A tryptophan near the start of the target's chain offers its broad ring to any approaching binder. The target is a bacterial phycobilisome protein, and its largely helical site also includes a second tryptophan, hydrophobic patches and scattered charges.

Target sequence: MHSDLQAFWYQAEDHYLQSEEIKAFKHHTDSLAQRLKTYKSIRDREIDIFQTVANQLLDVFPDQQEQLIEKALKHWLLVMRNCSMAMLLNNPEFLQRRLLEWLAPQIKAHQLQEIETKLYEFLQTSLQQFLSQEQFDLIEPFLLMAQTKLLGERTPIEIGG

The starting design is a two-helix minibinder of 90 residues: FFADEISDEDLANLQGKLRMLRRFYDDIKKAEKRFDRLFEEWAEDGDYDDKDERAWRKLWEEFEEVIYDYVSGLERIFERFEEEEEEEER

The predicted pose of the binder on its target:
């Protein structure tokens, strides 16, 4: 949800904008322009970014795990796309909702933690290779949210009963 | 500071554009719902195929177009503010 847009829009319908509201809106506009450029870079380089990660995973894990590697890559492709959208919107709640409700249960059910831990490390390195530092700085907080919820805060499954 | 340099006409134009953003906001909300439905179908099915890829790309392009139009319109307004700000101390 774009709460920032609702606030700016509501303010403009409610009253003539004041100095602080105009400054906030300009900052929002400048930030959104930067995020759009980064979003397009990630989208345009998605194949290169993930091919690099795939090659590194195939080097580290046995050939018998190739099918599991492919599954992990598909999971994180969708994670990366959702991170990119959340970054573009500057909306962590968009990502958090999707991480909690849809992505985390599916990813945890497949039990690919060892592969995905390495995948995340390789993904960060690959992003730094293909993006400028400024662009990486925009996407990194959203990737950290995903890493924390999907890989770092794993709680044993409890059967309530 | 920045707002003190904005003309009444530019402020009225900016405020008018903000009031017309309801359509932009509605388009974003509709796109978000379409992403949610597509994602739910993938989560239930567990298969991601060429049809799903095309649907995601179409939504990405629509979302990008809406954001681009929004940003482009507003950047032209704020460019005038920056030019006026540079004039102040010379």
């Amino acid at each position: 949800m774009h709460s920032d847009l609702q606030a700016f829009w509501y303010q403009a319908e409610d009253h003539y904008l004041q100095s602080e509201e105009i400054k906030a809106f300009k900052h929002h506009t400048d930030s959104l322009a930067q995020r759009l450029k980064t979003y397009k870079s990630i989208r345009d380089r998605e194949i290169d970014i993930f091919q690099t990660v795939a090659n590194q995973l195939l080097d580290v894990f046995p050939d018998q795990q190739e099918q599991l590697i492919e599954k992990a890559l598909k999971h994180w492709l969708l994670v990366m796309r959702n991170c990119s959208m959340a970054m573009l919107l500057n909306n962590p709640e968009f990502l958090q909702r999707r991480l909690l409700e849809w992505l985390a249960p599916q990813i945890k059910a497949h039990q690919l933690q060892e592969i995905e831990t390495k995948l995340y490390e390789f993904l960060q390195t690959s992003l730094q290779q293909f993006l400028s530092q400024e662009q990486f700085d925009l996407i990194e907080p959203f990737l950290l949210m995903a890493q924390t919820k999907l890989l770092g805060e794993r709680t044993p499954i409890e059967i309530g009963g | 500071f920045f707002a003190d340099e904005i003309s009444d006409e530019d402020l009225a134009n900016l405020q008018g554009k903000l009031r017309m953003l309801r359509r932009f906001y509605d388009d974003i909300k509709k796109a978000e719902k379409r992403f949610d439905r597509l994602f739910e179908e993938w989560a239930e099915d567990g298969d991601y195929d060429d049809k799903d890829e095309r649907a995601w790309r179409k939504l990405w392009e629509e979302f990008e177009e809406v954001i681009y139009d929004y940003v482009s319109g507003l950047e032209r307004i704020f460019e005038r503010f920056e030019e006026e700000e540079e004039e102040e101390e010379r």

Every structure and binding effect here is computed by a model rather than measured. Each variant changes the binder and is compared with the reference, the best design so far.

Is the variant with A43->T and Y48->F predicted to bind less well than the reference?

Result: No, about as well. Binder position 43 trades target Q106 for W102. The binder's F48 still rests against target L78 but, lacking a hydroxyl, loses the hydrogen bond to R81. New contacts with target Y39 may compensate. Neither change is kept.

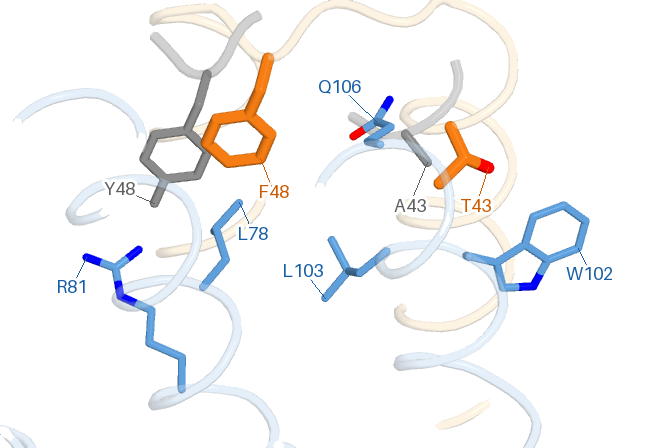
Y48->F and A43->T near target L78, R81, W102 and Q106, with old side chains gray, new ones orange and target residues blue. Here and below, any dashes link polar atoms that lie close in one sampled model; the text follows the consensus of the predictions, so the two can differ.

Should we expect L11->Q to boost binding?

Result: No, expect much the same binding. In the binder's first helix, leucine only grazes target L17. Glutamine lies against Y16 and L17 and hydrogen-bonds to the L17 backbone, but the extra contacts bring no clear advantage. The reference stays.

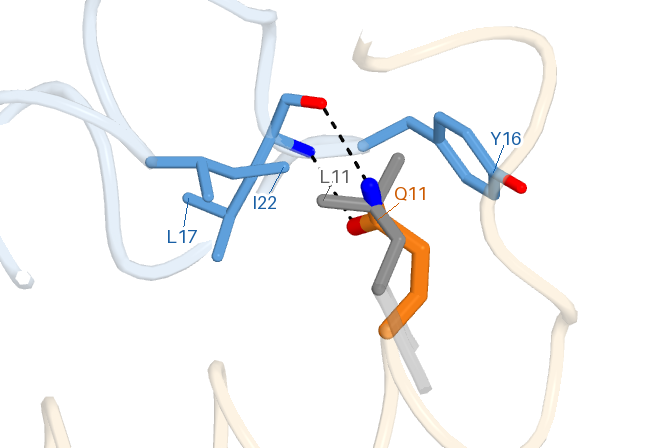
L11->Q beside target Y16, L17 and I22.

Does the Y68->S variant hold the target more tightly in the model?

Result: Seemingly not; its predicted grip stays similar. This second-helix tyrosine leans on target L36, which the small serine hardly reaches. The ring therefore looks dispensable, though the change is not adopted.

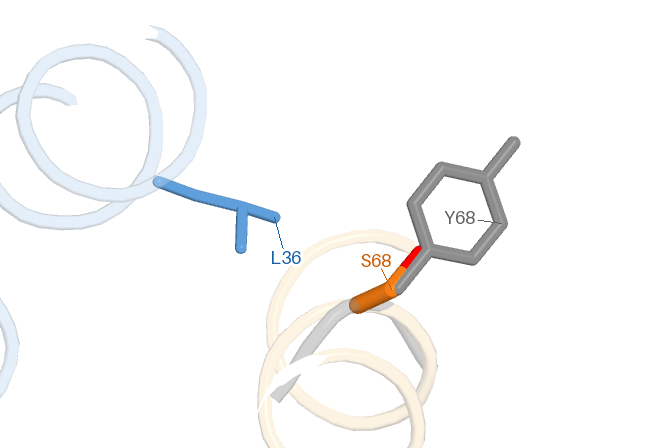
Y68->S beside target L36.

Will R22->Y let the modelled binder engage the target more strongly?

Result: No, the prediction is probably weaker. Arginine in the first helix lies against target W9 and forms a salt bridge with E13. Tyrosine cannot supply that charge, but the model cannot place this variant reliably, so the explanation is tentative. The reference stands.

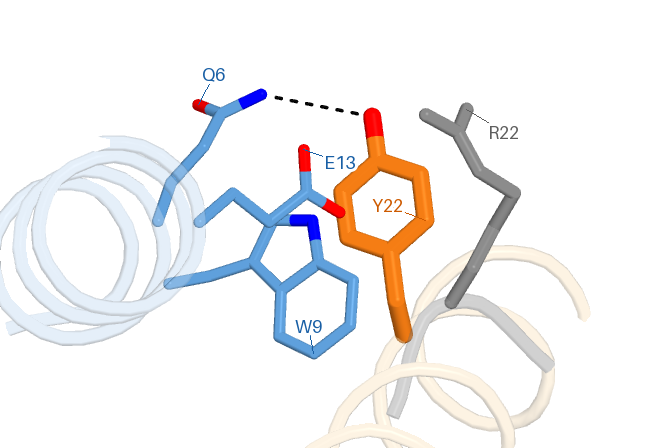
R22->Y near target Q6, W9 and E13.

Does E75->Q weaken or strengthen predicted binding?

Result: It strengthens it. Both side chains only skim target T29 and A33 from the second helix, so local contacts do not explain the benefit of removing the charge. Elsewhere, binder L21 meets target F8, binder I28 meets target L89, and binder E32 hydrogen-bonds to target H2. This variant becomes the reference.

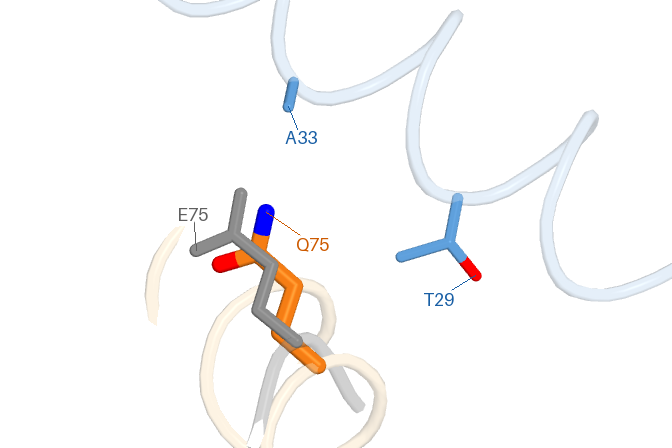
E75->Q near target T29 and A33.

Is computed binding better after L21->S and F63->Q, or not?

Result: It is worse. Binder L21 nestles among target F8, W9 and F25, whereas serine just brushes L5 and W9. On the second helix, binder F63 covers target M85, L88 and L89, while glutamine retains only M85. Putting polar groups against these oily patches plausibly hurts, though the blame cannot be divided. Both changes are dropped.

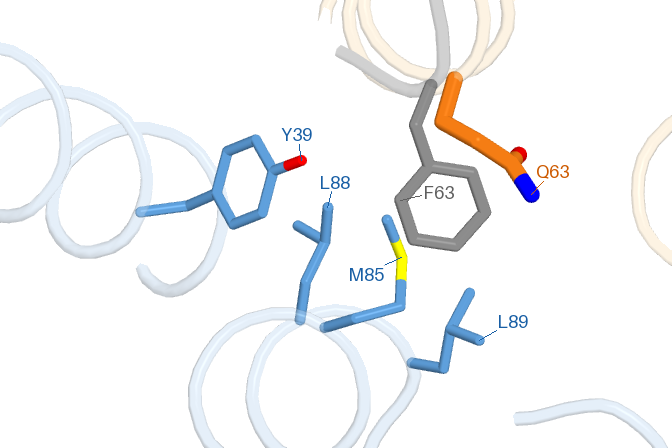
F63->Q near target Y39, M85, L88 and L89.

Is the variant with L21->W and F63->I predicted to bind less well than the reference?

Result: No, roughly as well. Tryptophan contacts target L5 and W9, giving up F8 and F25, and isoleucine keeps only M85 of the phenylalanine's partners. Set beside the previous variant, this suggests that hydrophobic character at one or both positions matters more than exact shape. The reference is unchanged.

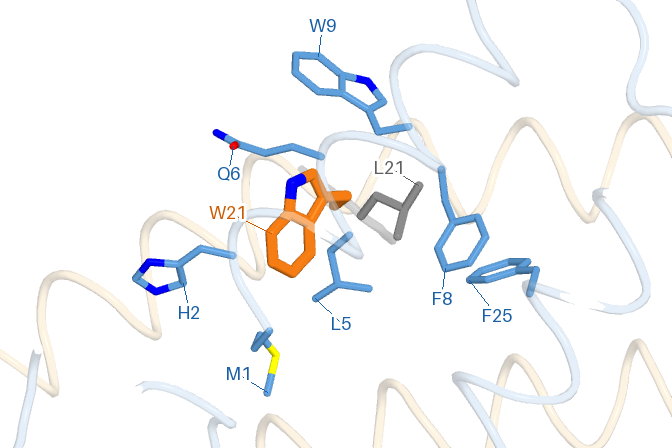
L21->W among target L5, F8, W9 and F25.

Should we expect G46->V to boost binding?

Result: No, expect a decline. This glycine sits in the loop between the binder's helices, just within reach of target Q106, and valine finds no lasting contact. Glycine allows backbone angles that valine resists, so a strained turn might explain why distant contacts vanish, including binder F24 with target L5. Glycine stays.

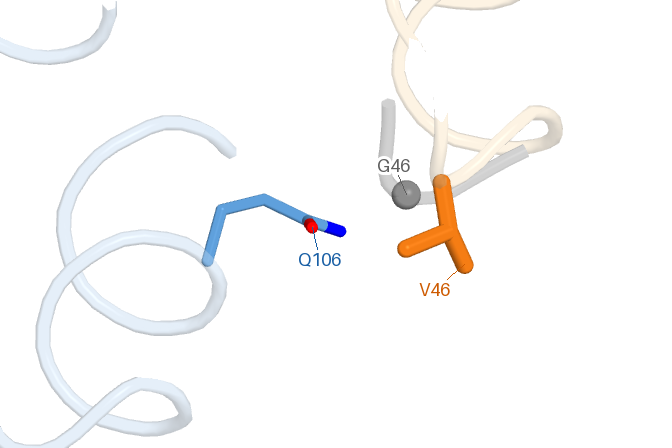
G46->V near target Q106.

Does the variant with A43->Q and E53->H hold on more tightly in the model?

Result: Seemingly not; its predicted grip loosens. Binder A43 fits against target W102, and its backbone hydrogen-bonds to Q106. Glutamine makes only glancing contacts there. At binder position 53, histidine removes a like-charge pairing with target E46 but replaces the salt bridge to R81 with a hydrogen bond. Either change could be responsible, and neither is kept.

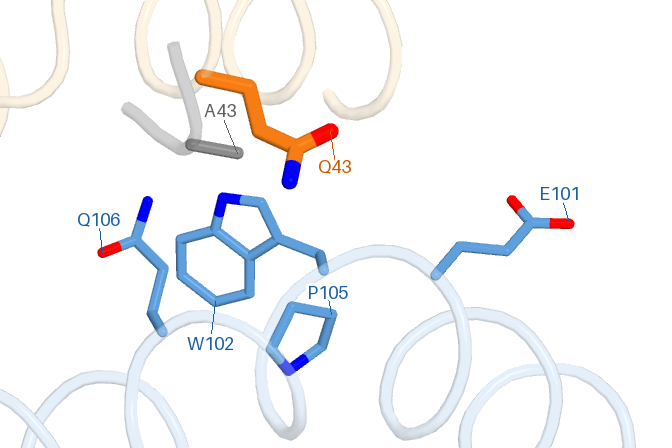
A43->Q near target E101, W102, P105 and Q106.

Will E32->V and F78->Y let the modelled binder engage more strongly?

Result: No, the prediction is far weaker. Binder E32 hydrogen-bonds to target H2 and touches F94, while binder F78 lies against target I22, F25 and K26. Valine cannot make that side-chain bond, and tyrosine brings a hydroxyl to a mostly nonpolar contact. With no trustworthy structure for the variant, these remain guesses. Both changes are discarded.

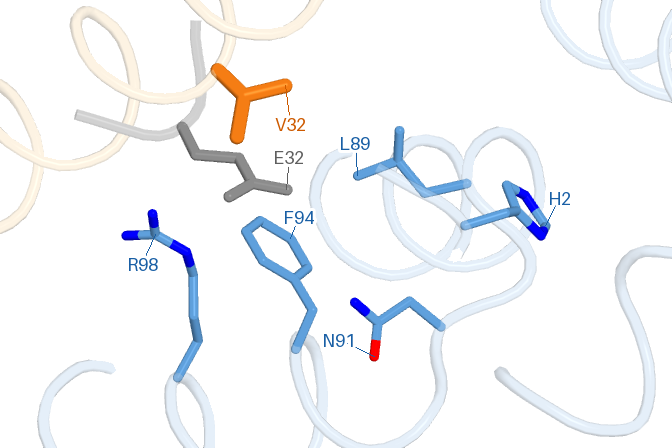
E32->V near target H2, L89, F94 and R98.

Does A43->E weaken or strengthen predicted binding?

Result: It weakens it. Glutamate touches target Q106 but loses alanine's backbone hydrogen bond and its contact with W102. Threonine was tolerated and glutamine was part of a poorer variant, each alongside another change, so this end of the first helix seems to suit short side chains. Alanine stays.

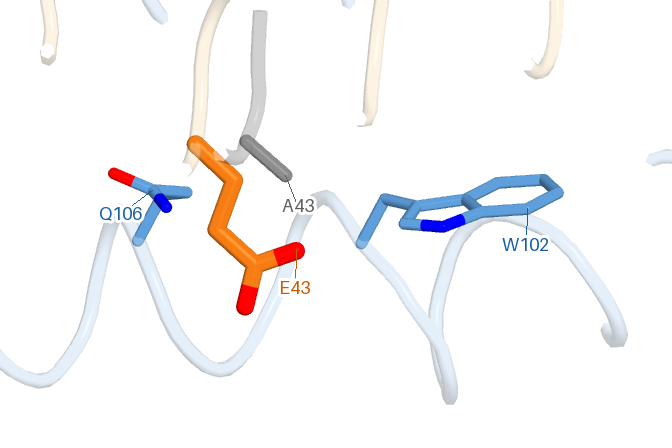
A43->E beside target W102 and Q106.

Is computed binding better after L11->R and L74->Y, or not?

Result: Better, yes. Binder L11 has no consistent partner in the reference. Arginine reaches target Y16 and I22, hydrogen-bonding to Y16 and the L17 backbone, and its length and polar tip seem well suited to this target loop. Binder Y74 meets target F25 and T29, as leucine did. Neither change is tested alone, and both enter the reference.

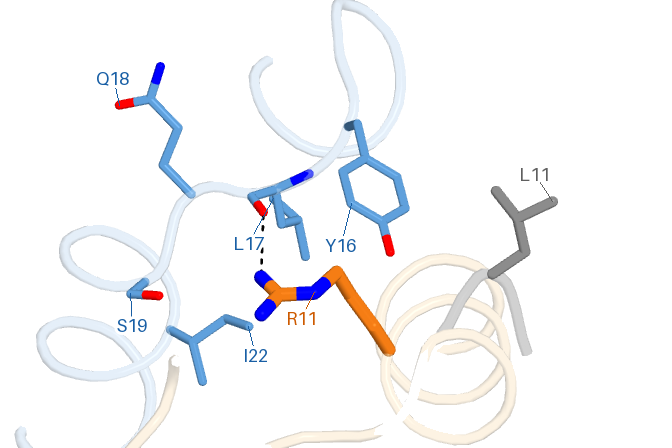
L11->R near target Y16, L17 and I22, with the old binder laid onto the new pose.

Is the variant with R11->H and F35->Y predicted to bind less well than the reference?

Result: No, about equally well. Histidine keeps the hydrogen bond to the target's L17 backbone but loses the one to Y16. In the first helix, binder Y35 retains target M85, adds F94 and hydrogen-bonds to N82. Gains and losses may cancel, and the reference stands.

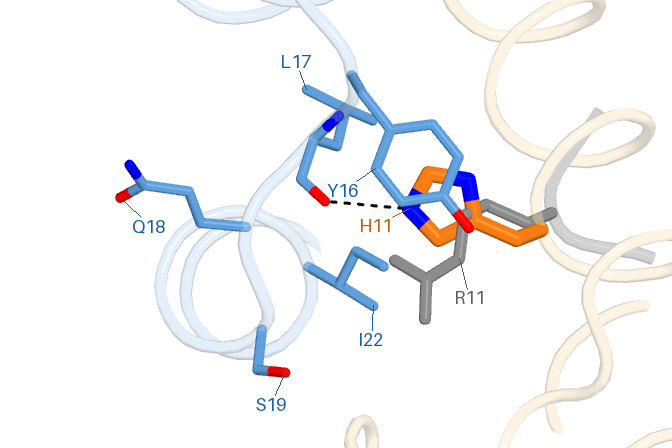
R11->H near target Y16, L17 and I22.

Should we expect R22->Y with I28->V to boost binding?

Result: Yes, a boost is predicted. Tyrosine rests on target W9, as arginine did. Further along the first helix, valine keeps target M1 and H2 but lets go of L89.

R22->Y alone probably hurt earlier, when the arginine had a salt bridge to target E13. That bridge is absent from this reference, so the swap may now cost less. The benefit could also come from I28->V, and the contacts do not settle it. Both changes are carried forward.

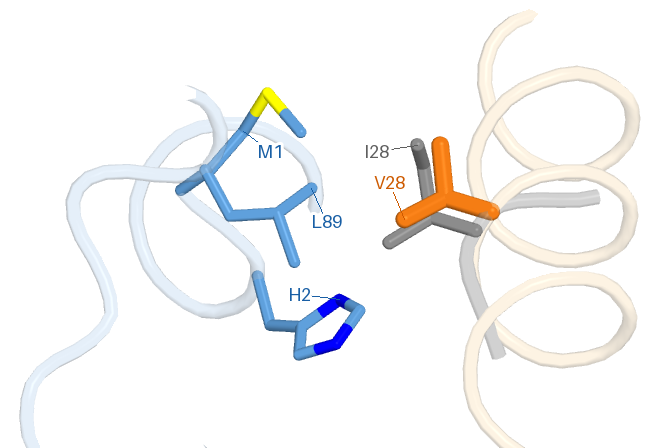
I28->V near target M1, H2 and L89.

Does the W56->L variant hold the target more tightly in the model?

Result: Seemingly not; its predicted grip loosens sharply. This second-helix tryptophan lies against target R81, while leucine scarcely reaches L78 or R81. A broad aromatic face pairs well with arginine's flat, positive group, and losing it is a plausible cause. Tryptophan stays.

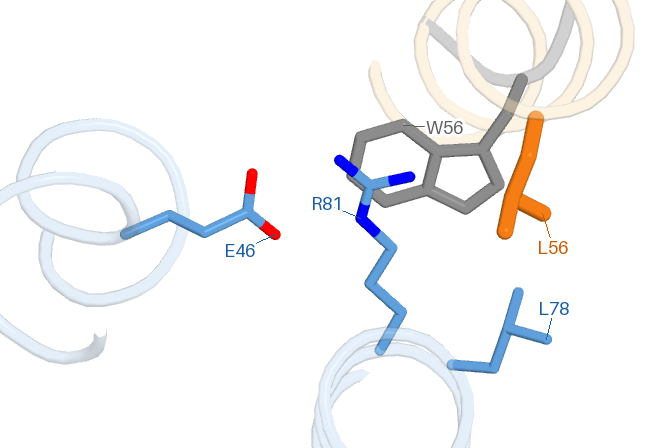
W56->L near target E46, L78 and R81.

The best design overall carries L11->R, R22->Y, I28->V, L74->Y and E75->Q, and is predicted to bind far better than the starting design.

Final sequence: FFADEISDEDRANLQGKLRMLYRFYDDVKKAEKRFDRLFEEWAEDGDYDDKDERAWRKLWEEFEEVIYDYVSGYQRIFERFEEEEEEEER

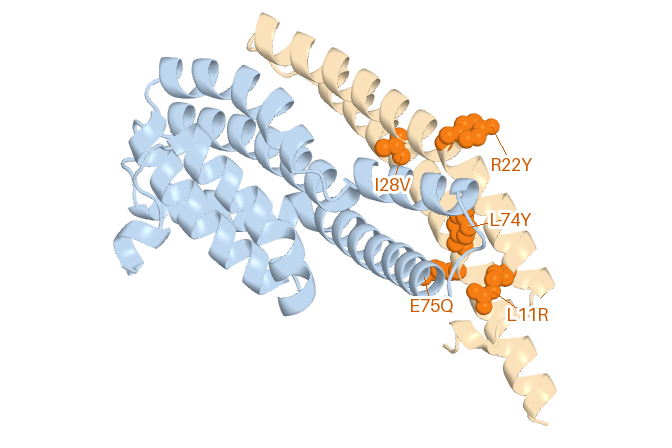
The final complex, with the target pale blue, the binder pale orange and side chains that differ from the start shown as orange spheres.

So what does this target want? The predictions favor a long hydrophobic face spread over both binder helices, with polar partners along it. The clearest preference is for a broad aromatic at binder position 56, against target R81. Hydrophobic side chains appear to suit binder position 21, beside target F8, W9 and F25, and position 63, beside target L88 and L89. Binder F39, W60 and I67 also line the interface, though no variant tests them.

Among polar contacts, the favored design has a long hydrogen-bond donor at binder position 11 for target Y16 and L17, and glutamates at 32 and 53 for target H2 and R81. Neutral glutamine is preferred to glutamate at binder position 75. The binder's Y22, V28 and Y74, like its R11, earn their support only in pairs.

The predictions argue against shrinking binder W56, making 21 and 63 polar together, combining E32->V with F78->Y, placing a long polar side chain at 43, or swapping the loop glycine at 46 for valine.